# Pairing a minibinder with the strands of YabP

The starting design was a 71-residue minibinder set against sporulation protein YabP from a Clostridiales bacterium. All structures and binding outcomes described here were computed, not measured.

Target sequence: MNAERSRPEARKTHECAIRHREHIDITGVREVTSFDDGAVLLVTDCGDLTLEGDGLRVGTLDTDKGIISVDGKINALYYTDSIKKGRRGFFSRDKD

Starting binder: PPPLRLRRRFVIDLTQPLTNADGVTVSLDGNTYRIRPMNIDYDEGVLRAEIEDADGNIYPQEFPPEYELLQ

The binder met the target along two stretches of backbone. Its Phe10 and Ile12 paired with target Tyr79 and Leu77, while its Asn31, Tyr33 and Ile35 paired with target His20, Ile18 and Cys16. Binder Leu14 bridged the two, lying against target Ile18, Arg21 and Ile74 through Leu77. Each design below carried binder replacements and was compared with the baseline, the best design up to that point.

## The two paired edges

The first design combined N31P and R34N. Asn31 had hydrogen-bonded to the backbone of target His20, and Arg34 had formed a salt bridge with target Glu15. Predicted engagement remained steady, so the baseline stayed. Binder Gly30 took over the backbone pairing and Asn34 still rested on target Ala17, suggesting that the salt bridge was dispensable.

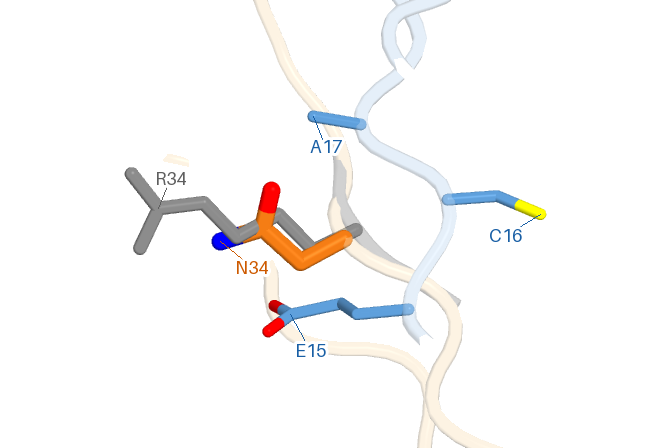
R34N near target Glu15, Cys16 and Ala17, with the old side chain gray, the new one orange and target residues blue. These views use one predicted model apiece and draw its polar contacts as dashes; some don't hold up in repeat predictions, and the text doesn't count them.

Next came F10W and Q61Y. Phe10 had paired with target Tyr79, whereas Gln61 had no lasting contact. Put simply, the pair made the modelled binder stick more tightly, and this became the baseline. Trp10 kept the backbone bond and also packed against target Tyr79 and Asp81. Its broader ring was the likelier contributor, since Tyr61 stayed clear, though neither was tested alone.

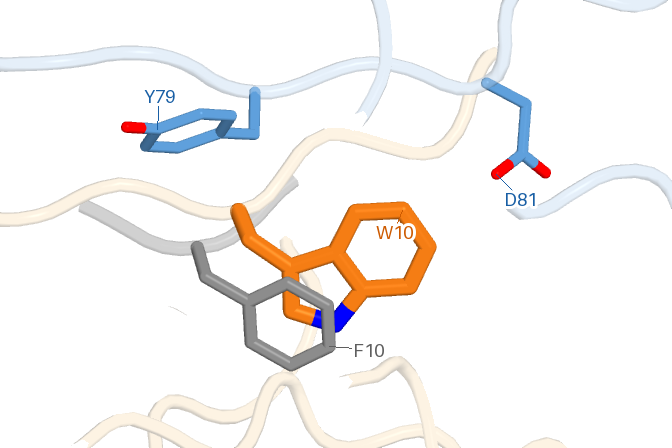
F10W beside target Tyr79 and Asp81.

## The first strand and its neighbors

R8F and T15H replaced an arginine salt-bridged to target Asp81 and a threonine resting on target Asn75. The predicted grip was far looser, and no reliable binding arrangement emerged. Either the lost charge or the bulkier histidine could have contributed.

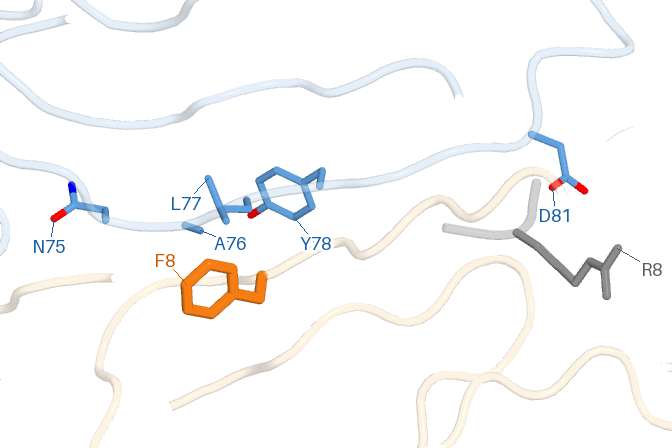
R8F overlaid on the earlier pose, with target Asp81 and Asn75 through Tyr78.

R9P and I12F altered residues lying against target Tyr78 and Leu77, respectively. Carrying both, the binder formed a much weaker computed interaction. Phe12 kept the backbone bond and reached target Tyr79, but Pro9 only grazed the target. Proline lacks an amide hydrogen and may have disturbed the strand.

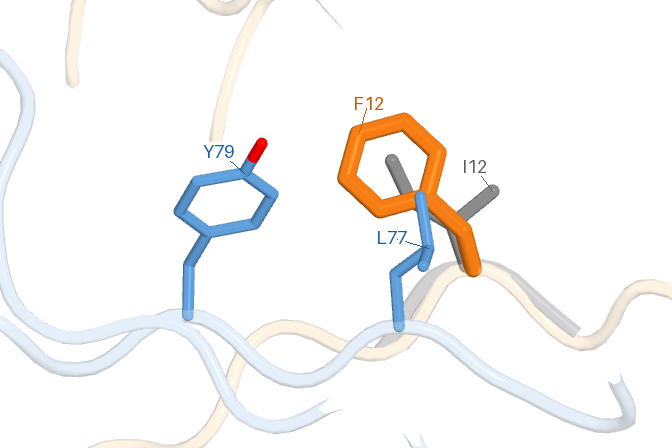
I12F beside target Leu77 and Tyr79.

The following design carried L28A, Y33Q, P37V and L47Y. Leu28 had brushed target His20 and Arg21, Tyr33 had paired with target Ile18, and Pro37 and Leu47 had both touched target Tyr79. Engagement likely held steady, and the baseline was kept. The pose shifted: Gln33 now paired with target His20 and Val37 with target Cys16, while Tyr47 hydrogen-bonded to the backbone of target Cys46. The strand had apparently slipped into a comparable register.

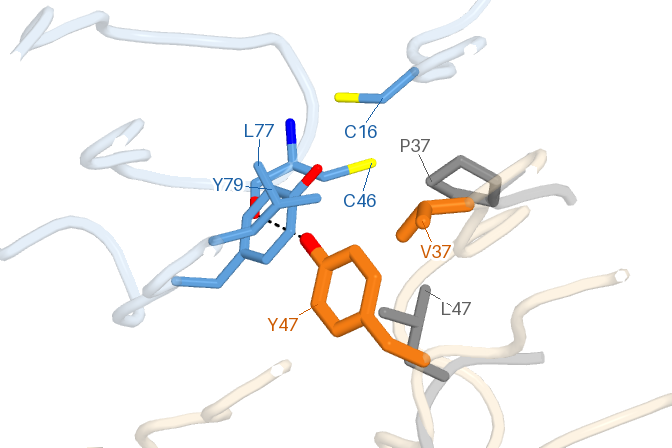
P37V and L47Y with target Cys16, Cys46, Leu77 and Tyr79, the old binder overlaid on the new pose.

R8K and L28V revisited the arginine at target Asp81 and the leucine near target His20 and Arg21. This binder was predicted to stick far less tightly, and could not be placed with confidence. Lysine preserves the positive charge, so charge alone did not explain the result.

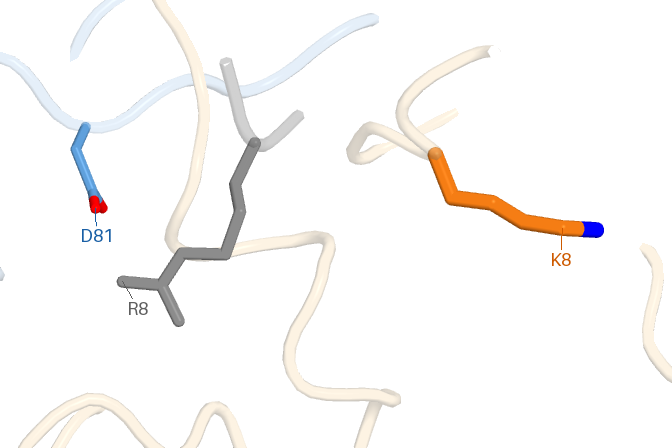
R8K overlaid on the earlier pose, near target Asp81.

## Around target His14 and Glu15

N31P and R34N returned, joined by P37R and P65E. Asn31 and Arg34 had engaged target His20 and Glu15, Pro37 had packed against target His14, Cys46 and Tyr79, and Pro65 had no steady partner. The modelled grip was tighter, and all four were carried forward. Asn34 hydrogen-bonded to target Glu15, and although Arg37 made little contact, binder Met38 settled against target His14 and Glu15. Removing Pro37 may have let that loop rearrange, but its effect was not isolated.

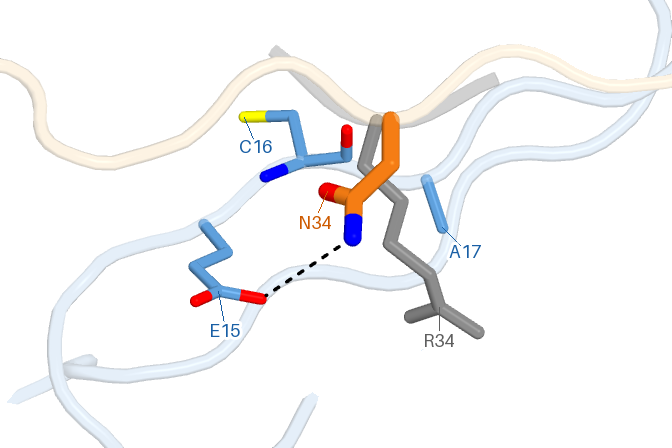
R34N beside target Glu15, Cys16 and Ala17.

I12L and I40L changed one isoleucine packed on target Leu77 and another skimming target Cys46 and Tyr79. The computed interaction was weaker than the baseline's. Leu40 packed more closely, but Leu12 kept only its backbone bond. Isoleucine's branching near the backbone may have suited that strand position better.

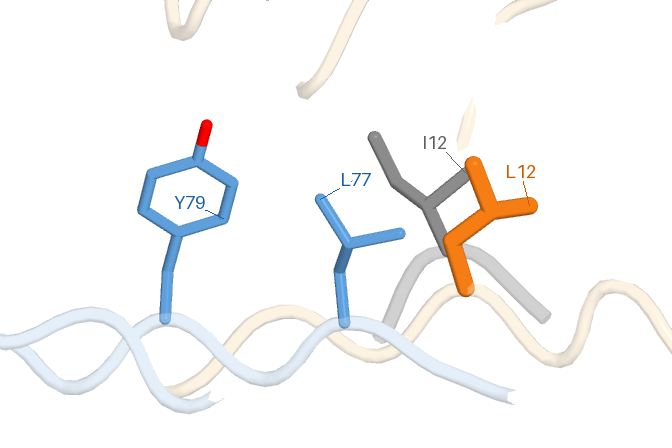
I12L beside target Leu77 and Tyr79.

## The bridging leucine and the fourth strand

L6F, L14P, Y33F and I35V came together. Leu6 had no regular contact, Leu14 bridged the edges and bonded to target Asn75, and Tyr33 and Ile35 paired with target Ile18 and Cys16. Predicted engagement faded sharply, leaving no dependable pose. Proline at 14 was a natural suspect, offering less hydrophobic reach and no amide hydrogen, though the other replacements could have shared the blame.

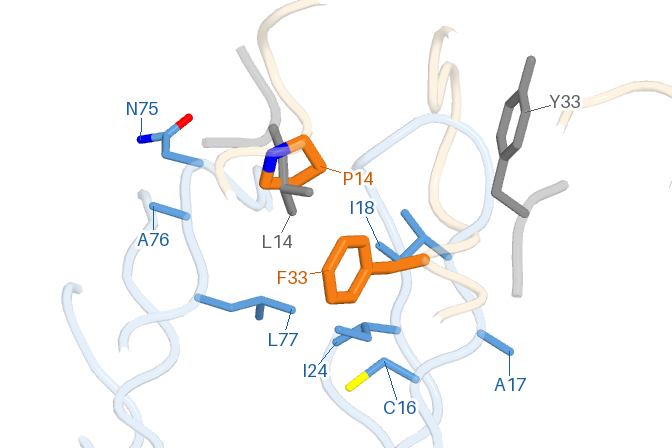
L14P and Y33F overlaid on the earlier pose, with target Cys16 through Ile18 and Asn75 through Leu77.

L18V and R36G changed a leucine with no steady target contact and an arginine lying on target Glu15. The binder was predicted to stick more tightly, making this the new baseline. Gly36 scarcely met the target, while binder Tyr33 gained packing on target Ile18. Losing the long side chain may have helped the strand settle, although Val18 could have acted through the binder's fold.

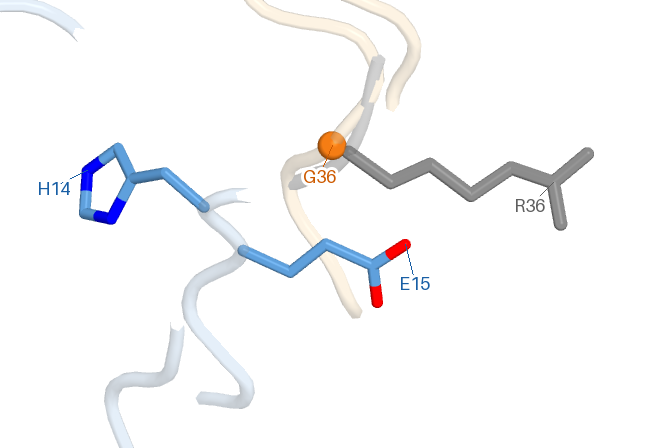
R36G near target His14 and Glu15.

G30P and P64A replaced a glycine hydrogen-bonded to target His20 and a proline outside the interface. The expected grip was much looser. Pro30 lost that bond, and binder Ile35 no longer packed on target Ile18. Consecutive prolines at 30 and 31 may have made the turn too rigid.

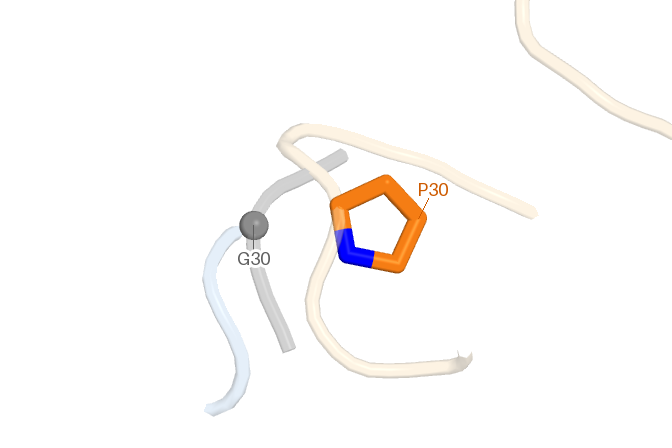
G30P, with no target residue close enough to be drawn.

R9N and I35V shortened side chains that had lain against target Tyr78 and Thr80, and target Ile18, respectively. The modelled interaction was far weaker. Asn9 hydrogen-bonded to target Thr80 but lost its packing, and Val35 kept its backbone pairing without reaching target Ile18. Both edges had probably lost useful buried surface.

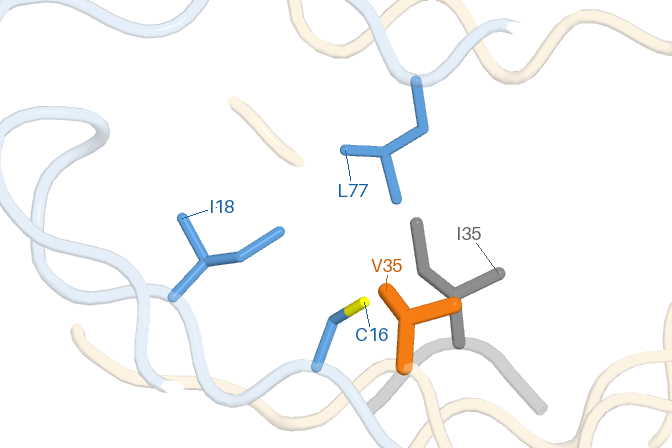
I35V with target Cys16, Ile18 and Leu77.

## Side chains along both edges

The next design carried R8E, D13F, L14E and G36A. Arg8 had paired with the backbone of target Asp81, Leu14 had packed on target Ile18 and Ile74, and Asp13 and Gly36 had made only glancing contacts. Predicted engagement fell steeply, with no trustworthy pose. Glu14 would have put a charge in a hydrophobic spot, and Glu8 might have repelled target Asp81.

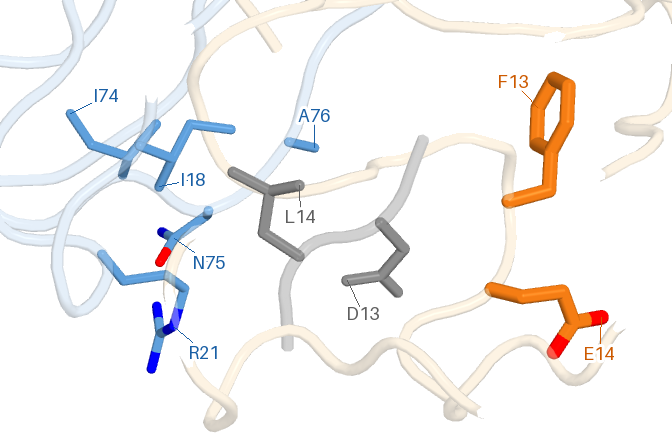
L14E and D13F overlaid on the earlier pose, with target Ile18, Arg21 and Ile74 through Ala76.

R8F, V11R, T32F and G36A changed residues beside target Asp81, Tyr78, Arg19 and Glu15, in that order. This binder was expected to stick less tightly. Phe32 added packing on target Ala17, Ala36 touched target Glu15, and Arg11 stayed on target Tyr78. Phe8, however, lost the backbone bond to target Asp81, perhaps loosening that end of the strand.

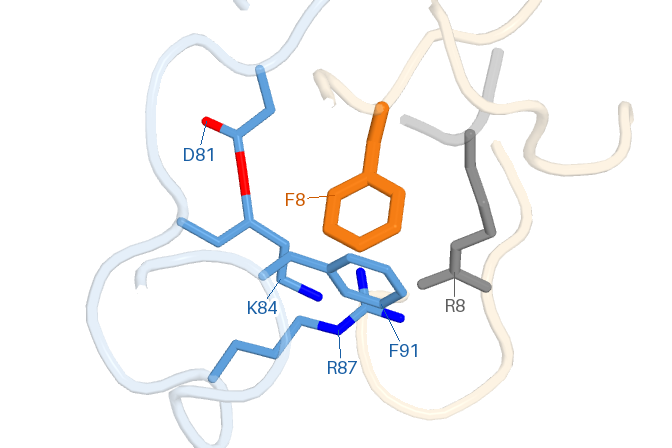
R8F with target Asp81, Lys84, Arg87 and Phe91.

N34T and I35E replaced the residues packed on target Ala17 and Ile18. The computed grip was far looser. Glu35 made no lasting contact, and the backbone pairing with target Cys16, Ile18 and His20 disappeared. The cost of burying a carboxylate probably drove this edge apart.

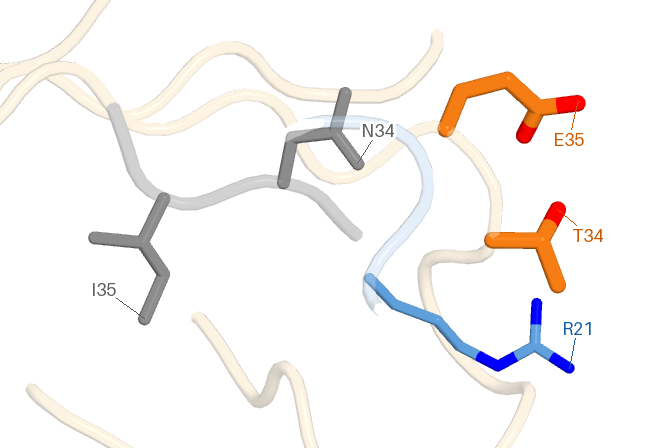
I35E and N34T with target Arg21, the old binder overlaid on the new pose.

I12Y and R37M changed the isoleucine on target Leu77 and an arginine grazing target His14. Carrying them, the binder formed a much weaker predicted interaction. Met37 reached target Glu15, but Tyr12 lost its packing on target Leu77, and binder Pro31 lost its backbone pairing with target His20. A poor fit for the ring at 12 was plausible, though unproven.

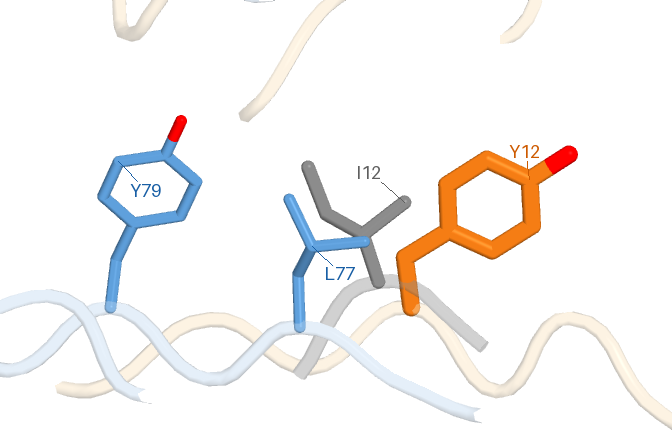
I12Y beside target Leu77 and Tyr79.

## What YabP wants from a binder

The best design was the baseline reached with L18V and R36G, which also carried F10W, N31P, R34N, P37R, Q61Y and P65E. It had a confidently modelled interface and was predicted to bind far better than the start.

Final binder: PPPLRLRRRWVIDLTQPVTNADGVTVSLDGPTYNIGRMNIDYDEGVLRAEIEDADGNIYPYEFPEEYELLQ

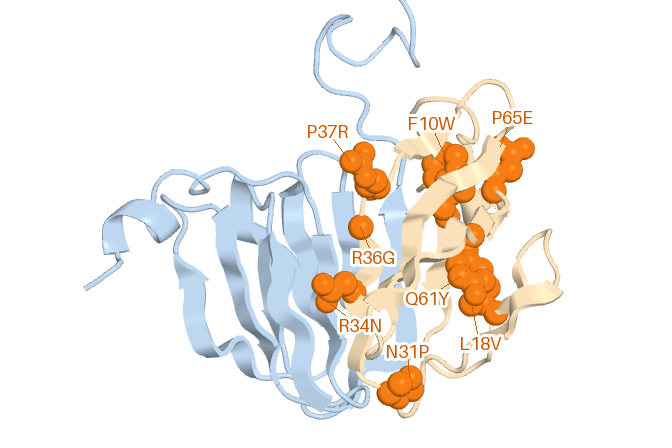
The final complex, target pale blue and binder pale orange, with side chains that differ from the start as orange spheres.

The predictions favored backbone pairing along both target edges, Cys16 to His20 and Asn75 to Asp81. Binder Leu14 tied them together, with Ile12 packed on target Leu77, Ile35 on target Ile18, and a large aromatic at binder position 10 over target Tyr79. Arginines at binder positions 8 and 9 and a flexible Gly30 were also favored, whereas salt bridges to target Glu15 appeared unnecessary.

Because replacements always came in groups, these preferences remain inferences. The predictions argued against proline at binder positions 9, 14 and 30, acidic side chains at 8, 14 and 35, a shorter side chain at 35, and leucine or aromatic rings in place of Ile12.